Side-chain recognition between a minibinder and a Spirosoma ArsR-type protein

The target was an HTH arsR-type domain-containing protein from Spirosoma, and the sequence used may represent a single domain. Its site was a largely helical surface, formed mainly by the N-terminal part of the chain together with a stretch near the C-terminus.

Target sequence: MEFFDQGEISRLASLMKAVGHPLRVQIVGILAQERLVSIPTLQNHLPSIDQFVLYSNLSFLHEKKILKKHRKGREIYYSLTDNMINDGIALFSLSKLVKPTIHS

Starting minibinder, 91 residues: DELEEVEENKEEIKEELEELKKETKDPEAKKFLKKLLSYLRDIVRAVKIIIKTLKKSGLSPKFIRIIMAIFQMAVRLFRRIIRRFRKKMKQ

Predicted complex (target, then binder):
């Protein structure tokens, strides 16, 4: 017997869990601002992070469909997936509805 | 402040789910409530890590507001599911 549909909360938990790591928050934040970023540029933003740790976390986020991977010649670039961008835009729009009322 | 709000909402939802689990005799319904508790734990842990990281890194307060909005949507989802669970168990 199926008691309840928990698909929304399950997907939200999975997404939050994937992003809920200090390095992954920083990666997502950089990509939200810069949209399409090479691995060397990400490394420049995160100079204290071991190269293997960075690659491992980028691979993880790609596997979870949070990032897209783009190959341009010898370099690899990352961006947020359309799902991540669309969800972020929708949530950002809701946040604007609740934002401070001060506008000049 | 945001971390305090997250903890308060977590405790409220957790207590309600634990009470339902004690009152519920159906093994499948108990299993569902245990799964909801697991989702709550995972979401709250992640939200706290995200907020702490954003505060430490000096990233925009706007991102913290977005994370809190997401958390409040999760709280509304939990409360809706609990309400439906109680309604179904009355029948």
């Amino acid at each position: 017997m199926e008691f309840f549909d928990q698909g929304e909360i399950s997907r939200l938990a999975s997404l939050m869990k994937a992003v809920g790591h200090p390095l992954r928050v920083q990666i997502v934040g950089i990509l939200a601002q810069e949209r399409l970023v090479s691995i060397p540029t990400l490394q420049n933003h995160l100079p204290s992070i071991d190269q293997f740790v960075l690659y491992s976390n980028l691979s993880f986020l790609h596997e979870k469909k949070i990032l897209k991977k783009h190959r341009k010649g010898r370099e690899i670039y990352y961006s947020l997936t359309d799902n991540m961008i669309n969800d972020g835009i929708a949530l950002f729009s809701l946040s604007k509805l609740v934002k401070p009322t001060i506008h000049s | 402040d945001e971390l305090e709000e997250v903890e308060e909402n977590k405790e409220e939802i957790k207590e309600e789910l634990e009470e339902l689990k004690k009152e519920t005799k159906d093994p499948e319904a108990k299993k569902f409530l245990k799964k909801l508790l697991s989702y709550l734990r995972d979401i709250v842990r992640a939200v706290k890590i995200i907020i702490k990281t954003l505060k430490k890194s000096g990233l925009s307060p706007k991102f913290i507001r977005i994370i809190m909005a997401i958390f409040q949507m999760a709280v509304r989802l939990f409360r809706r599911i609990i309400r439906r669970f109680r309604k179904k168990m009355k029948q």

All structures and effects on binding described here came from a structure prediction model, and none from an experiment.

The starting binder engaged the site with its second and third helices. Along helix 2, F32 met the target's F4 and Q6, Y39 and I43 covered its I9 and A13, D42 formed a salt bridge with its K17, and I50 lay against its V19, G20 and V25. Helix 3 reached from the target's F3 to its L91 and F92. Each trial added substitutions to the best design so far, called the reference, and they were carried forward only if the result became the new reference.

In trial 1, I49M+K62E was predicted to be deleterious. On helix 2, the branched I49 had rested against the target's G20, H21 and P22, and the more flexible methionine lost H21. On helix 3, K62 had no stable partner, and glutamate only grazed the target's S95 and K96. A looser fit at the loop may have contributed, although the charge reversal could not be excluded.

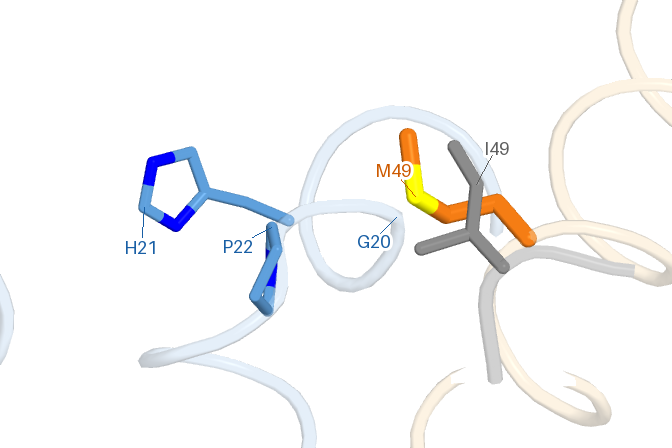
I49M beside target G20, H21 and P22, with the old side chain gray, the new one orange and the target's residues blue. In every panel, a dashed line is a polar contact in that particular model; the text follows the consensus of the predictions, so the two can differ.

Trial 2, E28D+F32I+I70T, left predicted binding essentially unchanged. Position 28 remained out of contact. The smaller I32 gave up phenylalanine's packing against target F4 and Q6, and the polar T70 lost target L91. The binder shifted and its I66 took up L91, which may have offset the losses.

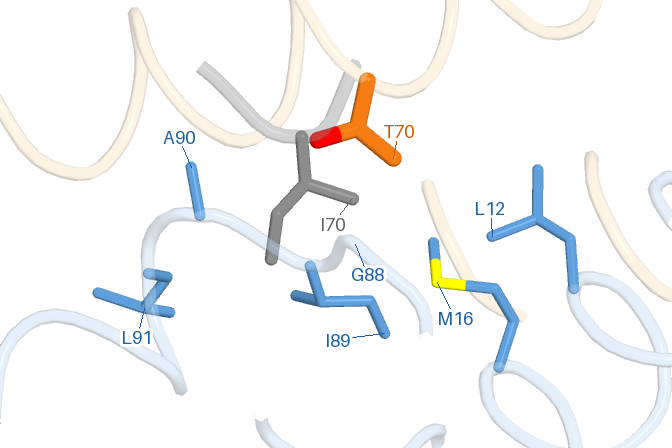
I70T with target L12, M16, G88, I89 and L91.

With D42E+I43H+F78I, in trial 3, the design was far less likely to bind, by the model. It could not be placed reliably, so its new contacts were unknown. The original residues had supplied the salt bridge to target K17 and nonpolar cover for target I9 and A13. A polar histidine may have suited that patch badly, but its effect was not isolated.

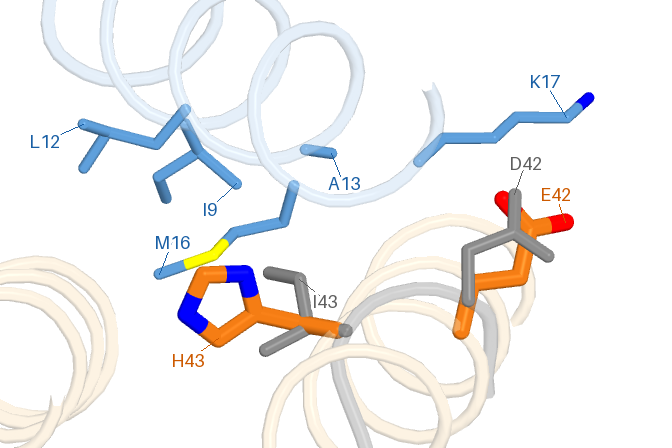
I43H and D42E near target I9, L12, A13, M16 and K17.

Trial 4 combined F32Y+L54Y+A74L and gave a poorer predicted binder. Y32 exchanged target F4 for F3, Y54 kept target V25, and L74 pressed against target L12, which alanine had only brushed. The binder moved, losing the contact of its I43 with target I9 and the salt bridge from its R80 to target E8. The added bulk appeared to displace existing interactions.

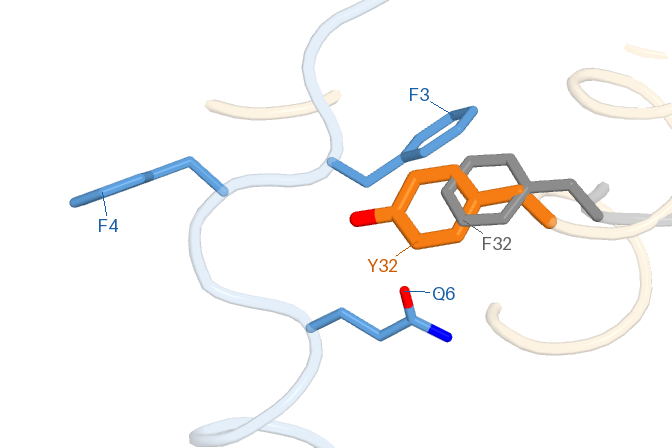
F32Y beside target F3, F4 and Q6.

I66V+R80K, in trial 5, was predicted to be neutral. The shorter V66 no longer reached target F92, and K80 did not maintain arginine's salt bridge with target E8. Neither of these helix 3 interactions therefore seemed essential in the starting arrangement.

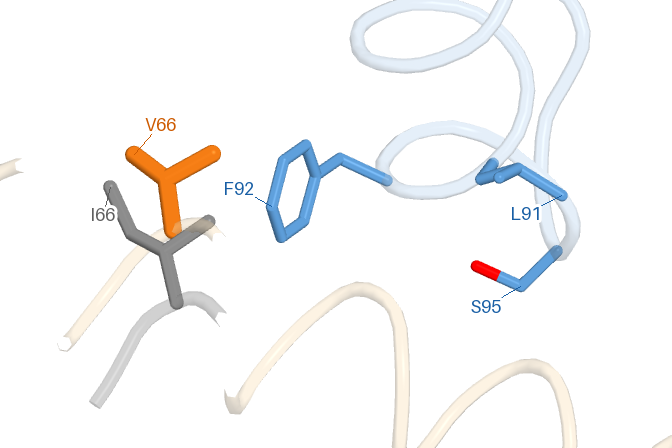
I66V with target L91, F92 and S95.

In trial 6, A74R+R84Y greatly reduced predicted binding, and no dependable arrangement of the complex emerged. A74 had sat just within reach of target I9 and L12, while R84 had leaned on target F4. A long, charged side chain would plausibly be hard to accommodate in the nonpolar space at 74, though the tyrosine may also have mattered.

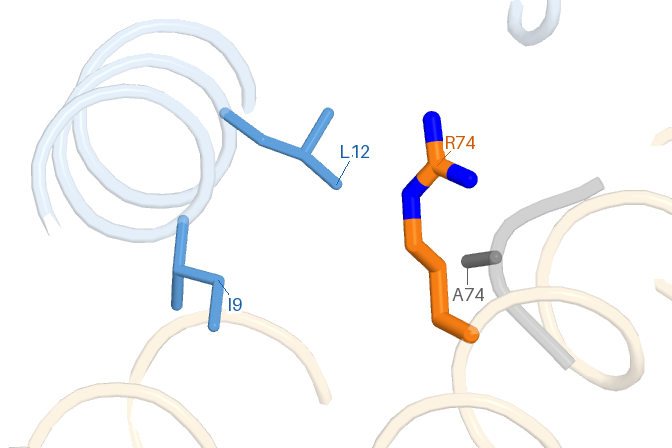
A74R beside target I9 and L12.

Trial 7, A46G+S57L+L77I, was predicted to be beneficial and became the reference. Glycine eased away from target M16, L57 reached target Q26 where serine had no lasting contact, and I77 retained target I9. The binder shifted, and its V47, I50 and I67 all closed around target M16. Removing a methyl group may have let the helices settle against this methionine, but the gain belonged to the substitutions as a group.

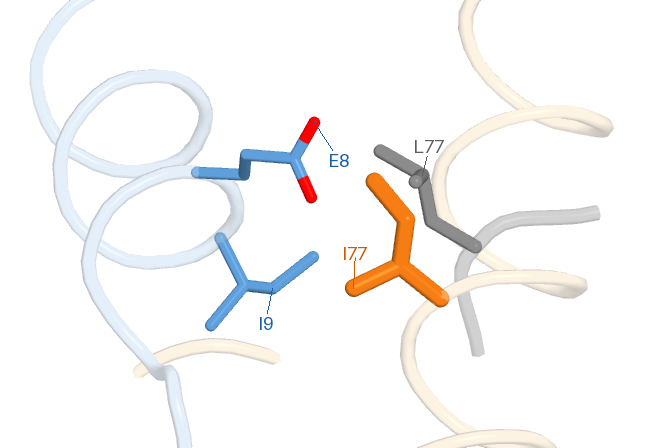
L77I beside target E8 and I9.

I50L+A74V+K88R made trial 8 a much poorer predicted binder, without a trustworthy placement on the target. In the reference, I50 had spanned target M16, V19 and V25, A74 had faced target I9 and L12, and K88 had touched target F3. Each substitution preserved chemical class, suggesting that side-chain size or shape was at fault.

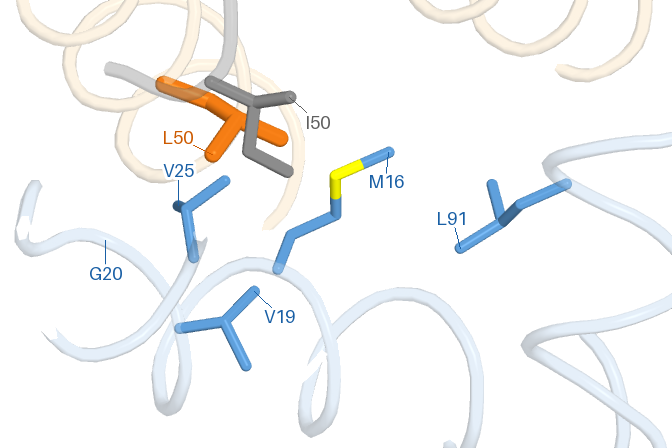
I50L among target M16, V19, G20 and V25.

Trial 9 introduced K62M+I67W, and predicted binding improved. Isoleucine at 67 had reached only target M16, whereas the broad indole ring covered L15, M16 and V19. M62 lost lysine's contact with target V98 and found no steady replacement. Fuller coverage of the hydrophobic patch was thus the likelier explanation, and both substitutions entered the reference.

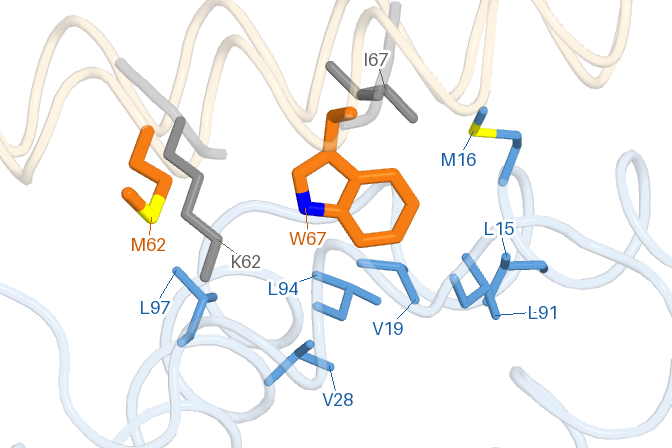
I67W and K62M with target L15, M16, V19, V28, L91, L94 and L97.

In trial 10, F32V+G46W+R84N was less likely to bind, by the model. W46 lay across target M16, K17 and G20, but the binder's Y39, I43 and W67 lost target A13, L12 and M16, respectively. V32 also gave up target Q6, and N84 lost target F4. The new ring may have won its contacts by holding its neighbours away from the surface.

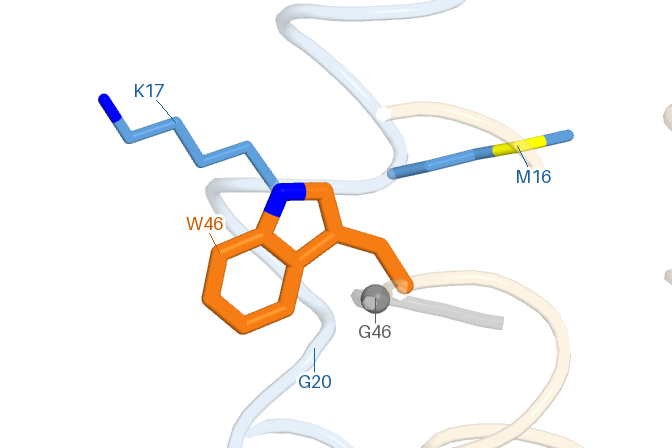
G46W beside target M16, K17 and G20.

W67V+M73R+R84E, in trial 11, reduced predicted binding. Valine fell short of the target's L15, M16 and V19, and E84 only skimmed target F3 and F4. R73 gained a salt bridge to target E8, which apparently did not repay the lost packing. This was consistent with a role for the large ring at 67.

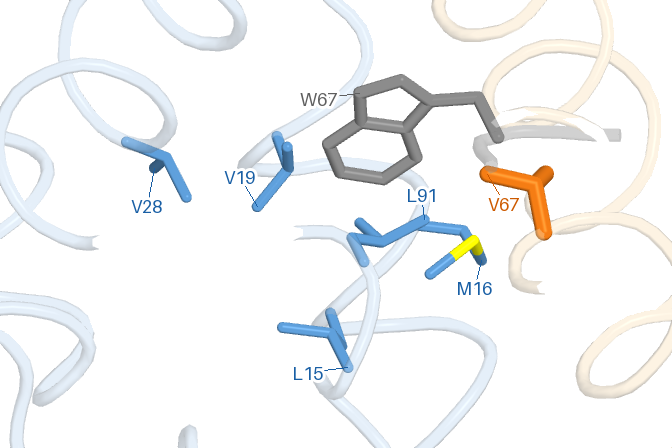
W67V with target L15, M16, V19, V28 and L91.

Trial 12, L57Q+A74L+R84K, was predicted to be deleterious. Q57 and K84 had weaker contact with target Q26 and F4, respectively. L74 engaged target I9, L12 and M16, exactly the residues that the binder's I43 lost. Enlarging position 74 seemed to set the binder's helices in competition for the same surface.

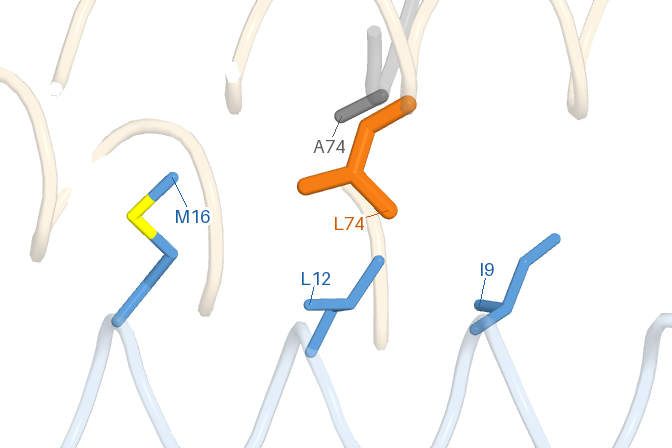
A74L beside target I9, L12 and M16.

F32M+K35E+I70L gave a better predicted binder in trial 13 and became the reference. On helix 2, M32 kept target Q6 but not F4, and E35 had no stable partner. On helix 3, position 70 moved from target M16 to D87 and I89. The binder's I66 and W67 also gained target I89, while its I50 regained target M16. This nonpolar repacking plausibly explained the gain, although no substitution was tested alone.

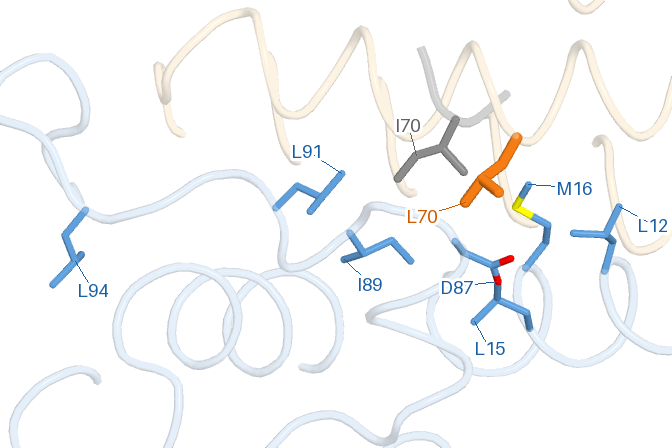
I70L among target L12, L15, M16, D87, I89 and L91.

In trial 14, L57H+A74F+R84G sharply reduced predicted binding. H57 still met target Q26, but F74, despite its size, made only glancing contact with target I9 and L12. Glycine removed the salt bridge that R84 now formed with target D5, and may also have destabilised the helix. Elsewhere, binder I50 lost target M16 and binder I66 lost target I89, suggesting a widespread disturbance.

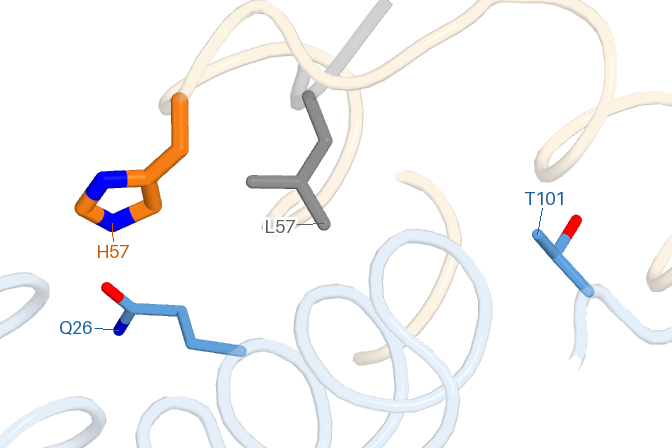
L57H with target Q26 and T101.

Trial 15 placed D42F+V47L+I50L on helix 2 and was predicted to be strongly deleterious. F42 and L47 preserved contact with target K17 and M16, respectively. L50, however, kept only target V25, abandoning M16, V19 and G20, and binder W67 also lost V19. Leucine branches farther from the backbone than isoleucine, and that shape may have fitted this surface less well.

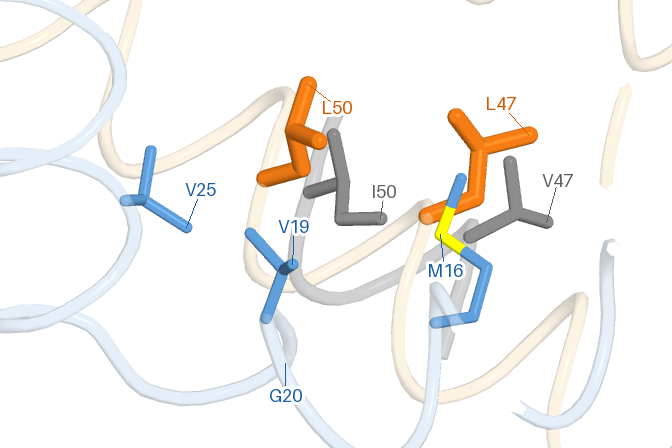
I50L and V47L beside target M16, V19, G20 and V25.

With G46K+F63Y, trial 16 was much less likely to bind, by the model, and yielded no reliable complex to inspect. G46 had lain close to target M16 and G20, and F63 against target Q33 and F92. Lysine may have crowded position 46, as tryptophan seemed to, although a cost from the added hydroxyl at 63 remained possible.

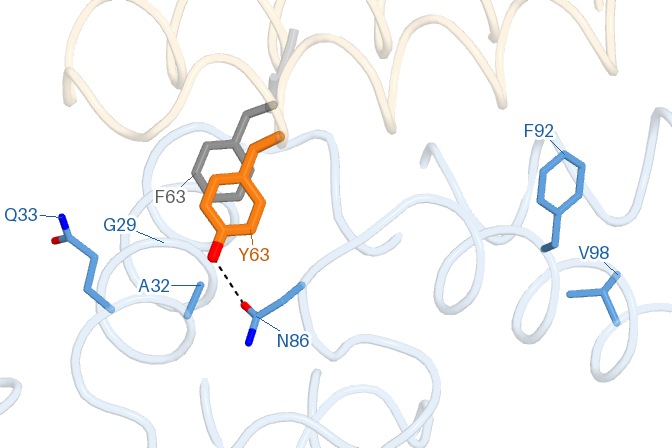
F63Y near target G29, A32, Q33 and F92.

L36F+D42P+T53Y, in trial 17, produced a far poorer predicted binder. F36 packed against target Q6 and I9, and Y53 retained target P22 and V25. P42 had little contact with target K17, and binder W67 lost target I89. Proline lacks the backbone amide hydrogen that a helix uses for hydrogen bonding, so distortion of helix 2 was a reasonable suspicion.

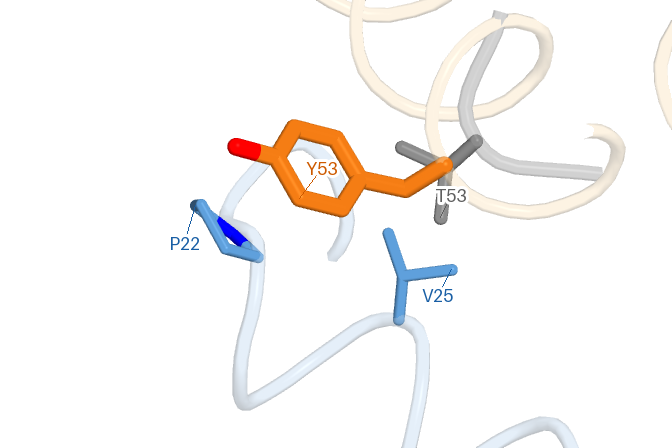
T53Y beside target P22 and V25.

In trial 18, M62Y+I77M left predicted binding about the same. Position 62 traded target F92 for L91, and M77 added target E8 to its contacts with D5 and I9. Both positions appeared tolerant of these alternatives, and the reference was retained.

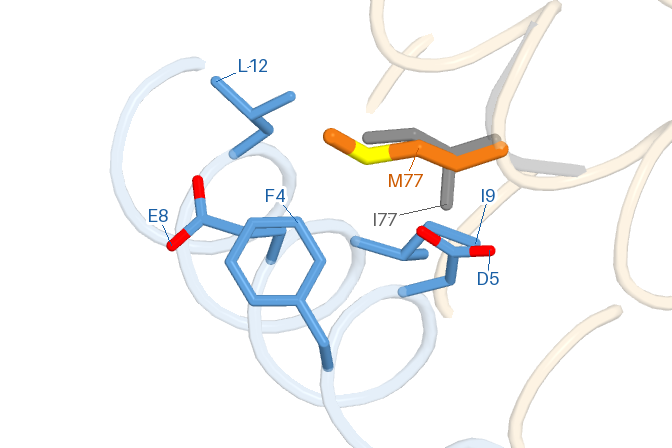
I77M with target F4, D5, E8, I9 and L12.

Trial 19, L70V+M73I+R80A, was predicted to be deleterious. V70 kept target I89 but exchanged D87 for M16, I73 largely withdrew from target L12, and A80 could not form arginine's salt bridge with target D5. The binder's I66 and W67 both lost target I89. Side chains of shorter reach appeared to undo much of the packing gained in trial 13.

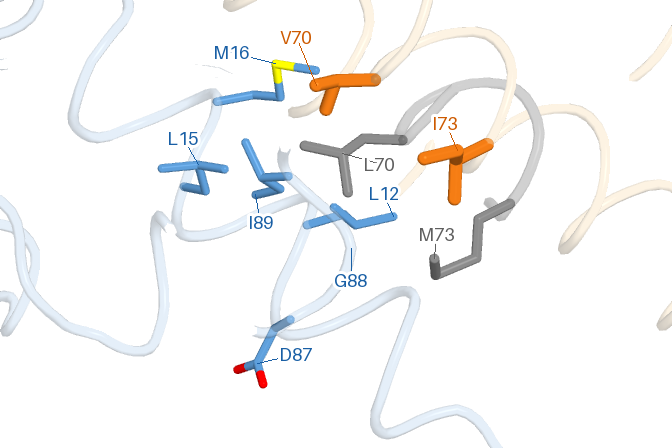
L70V and M73I near target L12, M16, D87, G88 and I89.

The best design overall was that of trial 13, which carried F32M+K35E+A46G+S57L+K62M+I67W+I70L+L77I. It was a far better predicted binder than the starting design, and its interface was modelled with confidence.

Final sequence: DELEEVEENKEEIKEELEELKKETKDPEAKKMLKELLSYLRDIVRGVKIIIKTLKKLGLSPMFIRIWMALFQMAVRIFRRIIRRFRKKMKQ

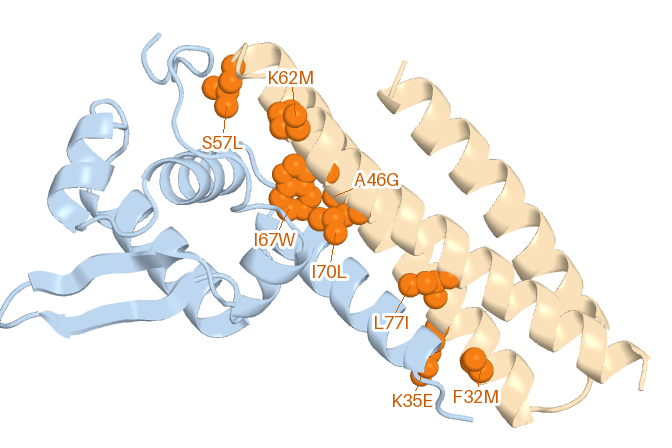
The whole final complex, with the target pale blue, the binder pale orange and the side chains that differ from the start as orange spheres.

The predictions favored close nonpolar coverage of the target's I9, L12, M16, V19 and V25, extended to its I89 and F92. On binder helix 2, this came from an aromatic Y39 and the branched I43, V47 and I50, with a minimal residue at 46 and a leucine at 57 reaching target Q26. On helix 3, they favored a large aromatic ring at 67, supported by F63, I66 and L70. Charged residues bordered this core, with binder D42 beside target K17 and binder R80 and R84 paired with target D5. Binder positions 32, 62 and 77 accepted more than one side chain.

The predictions disfavored enlarging binder position 46 or 74, exchanging isoleucine for leucine at 50, shrinking W67, replacing D42 or R84, and putting proline within a helix. Because substitutions always came in groups, each of these preferences remained an inference. In the modelled complexes, added bulk was favored where it extended the existing packing, and generally disfavored where it took the place of a neighbour's contacts.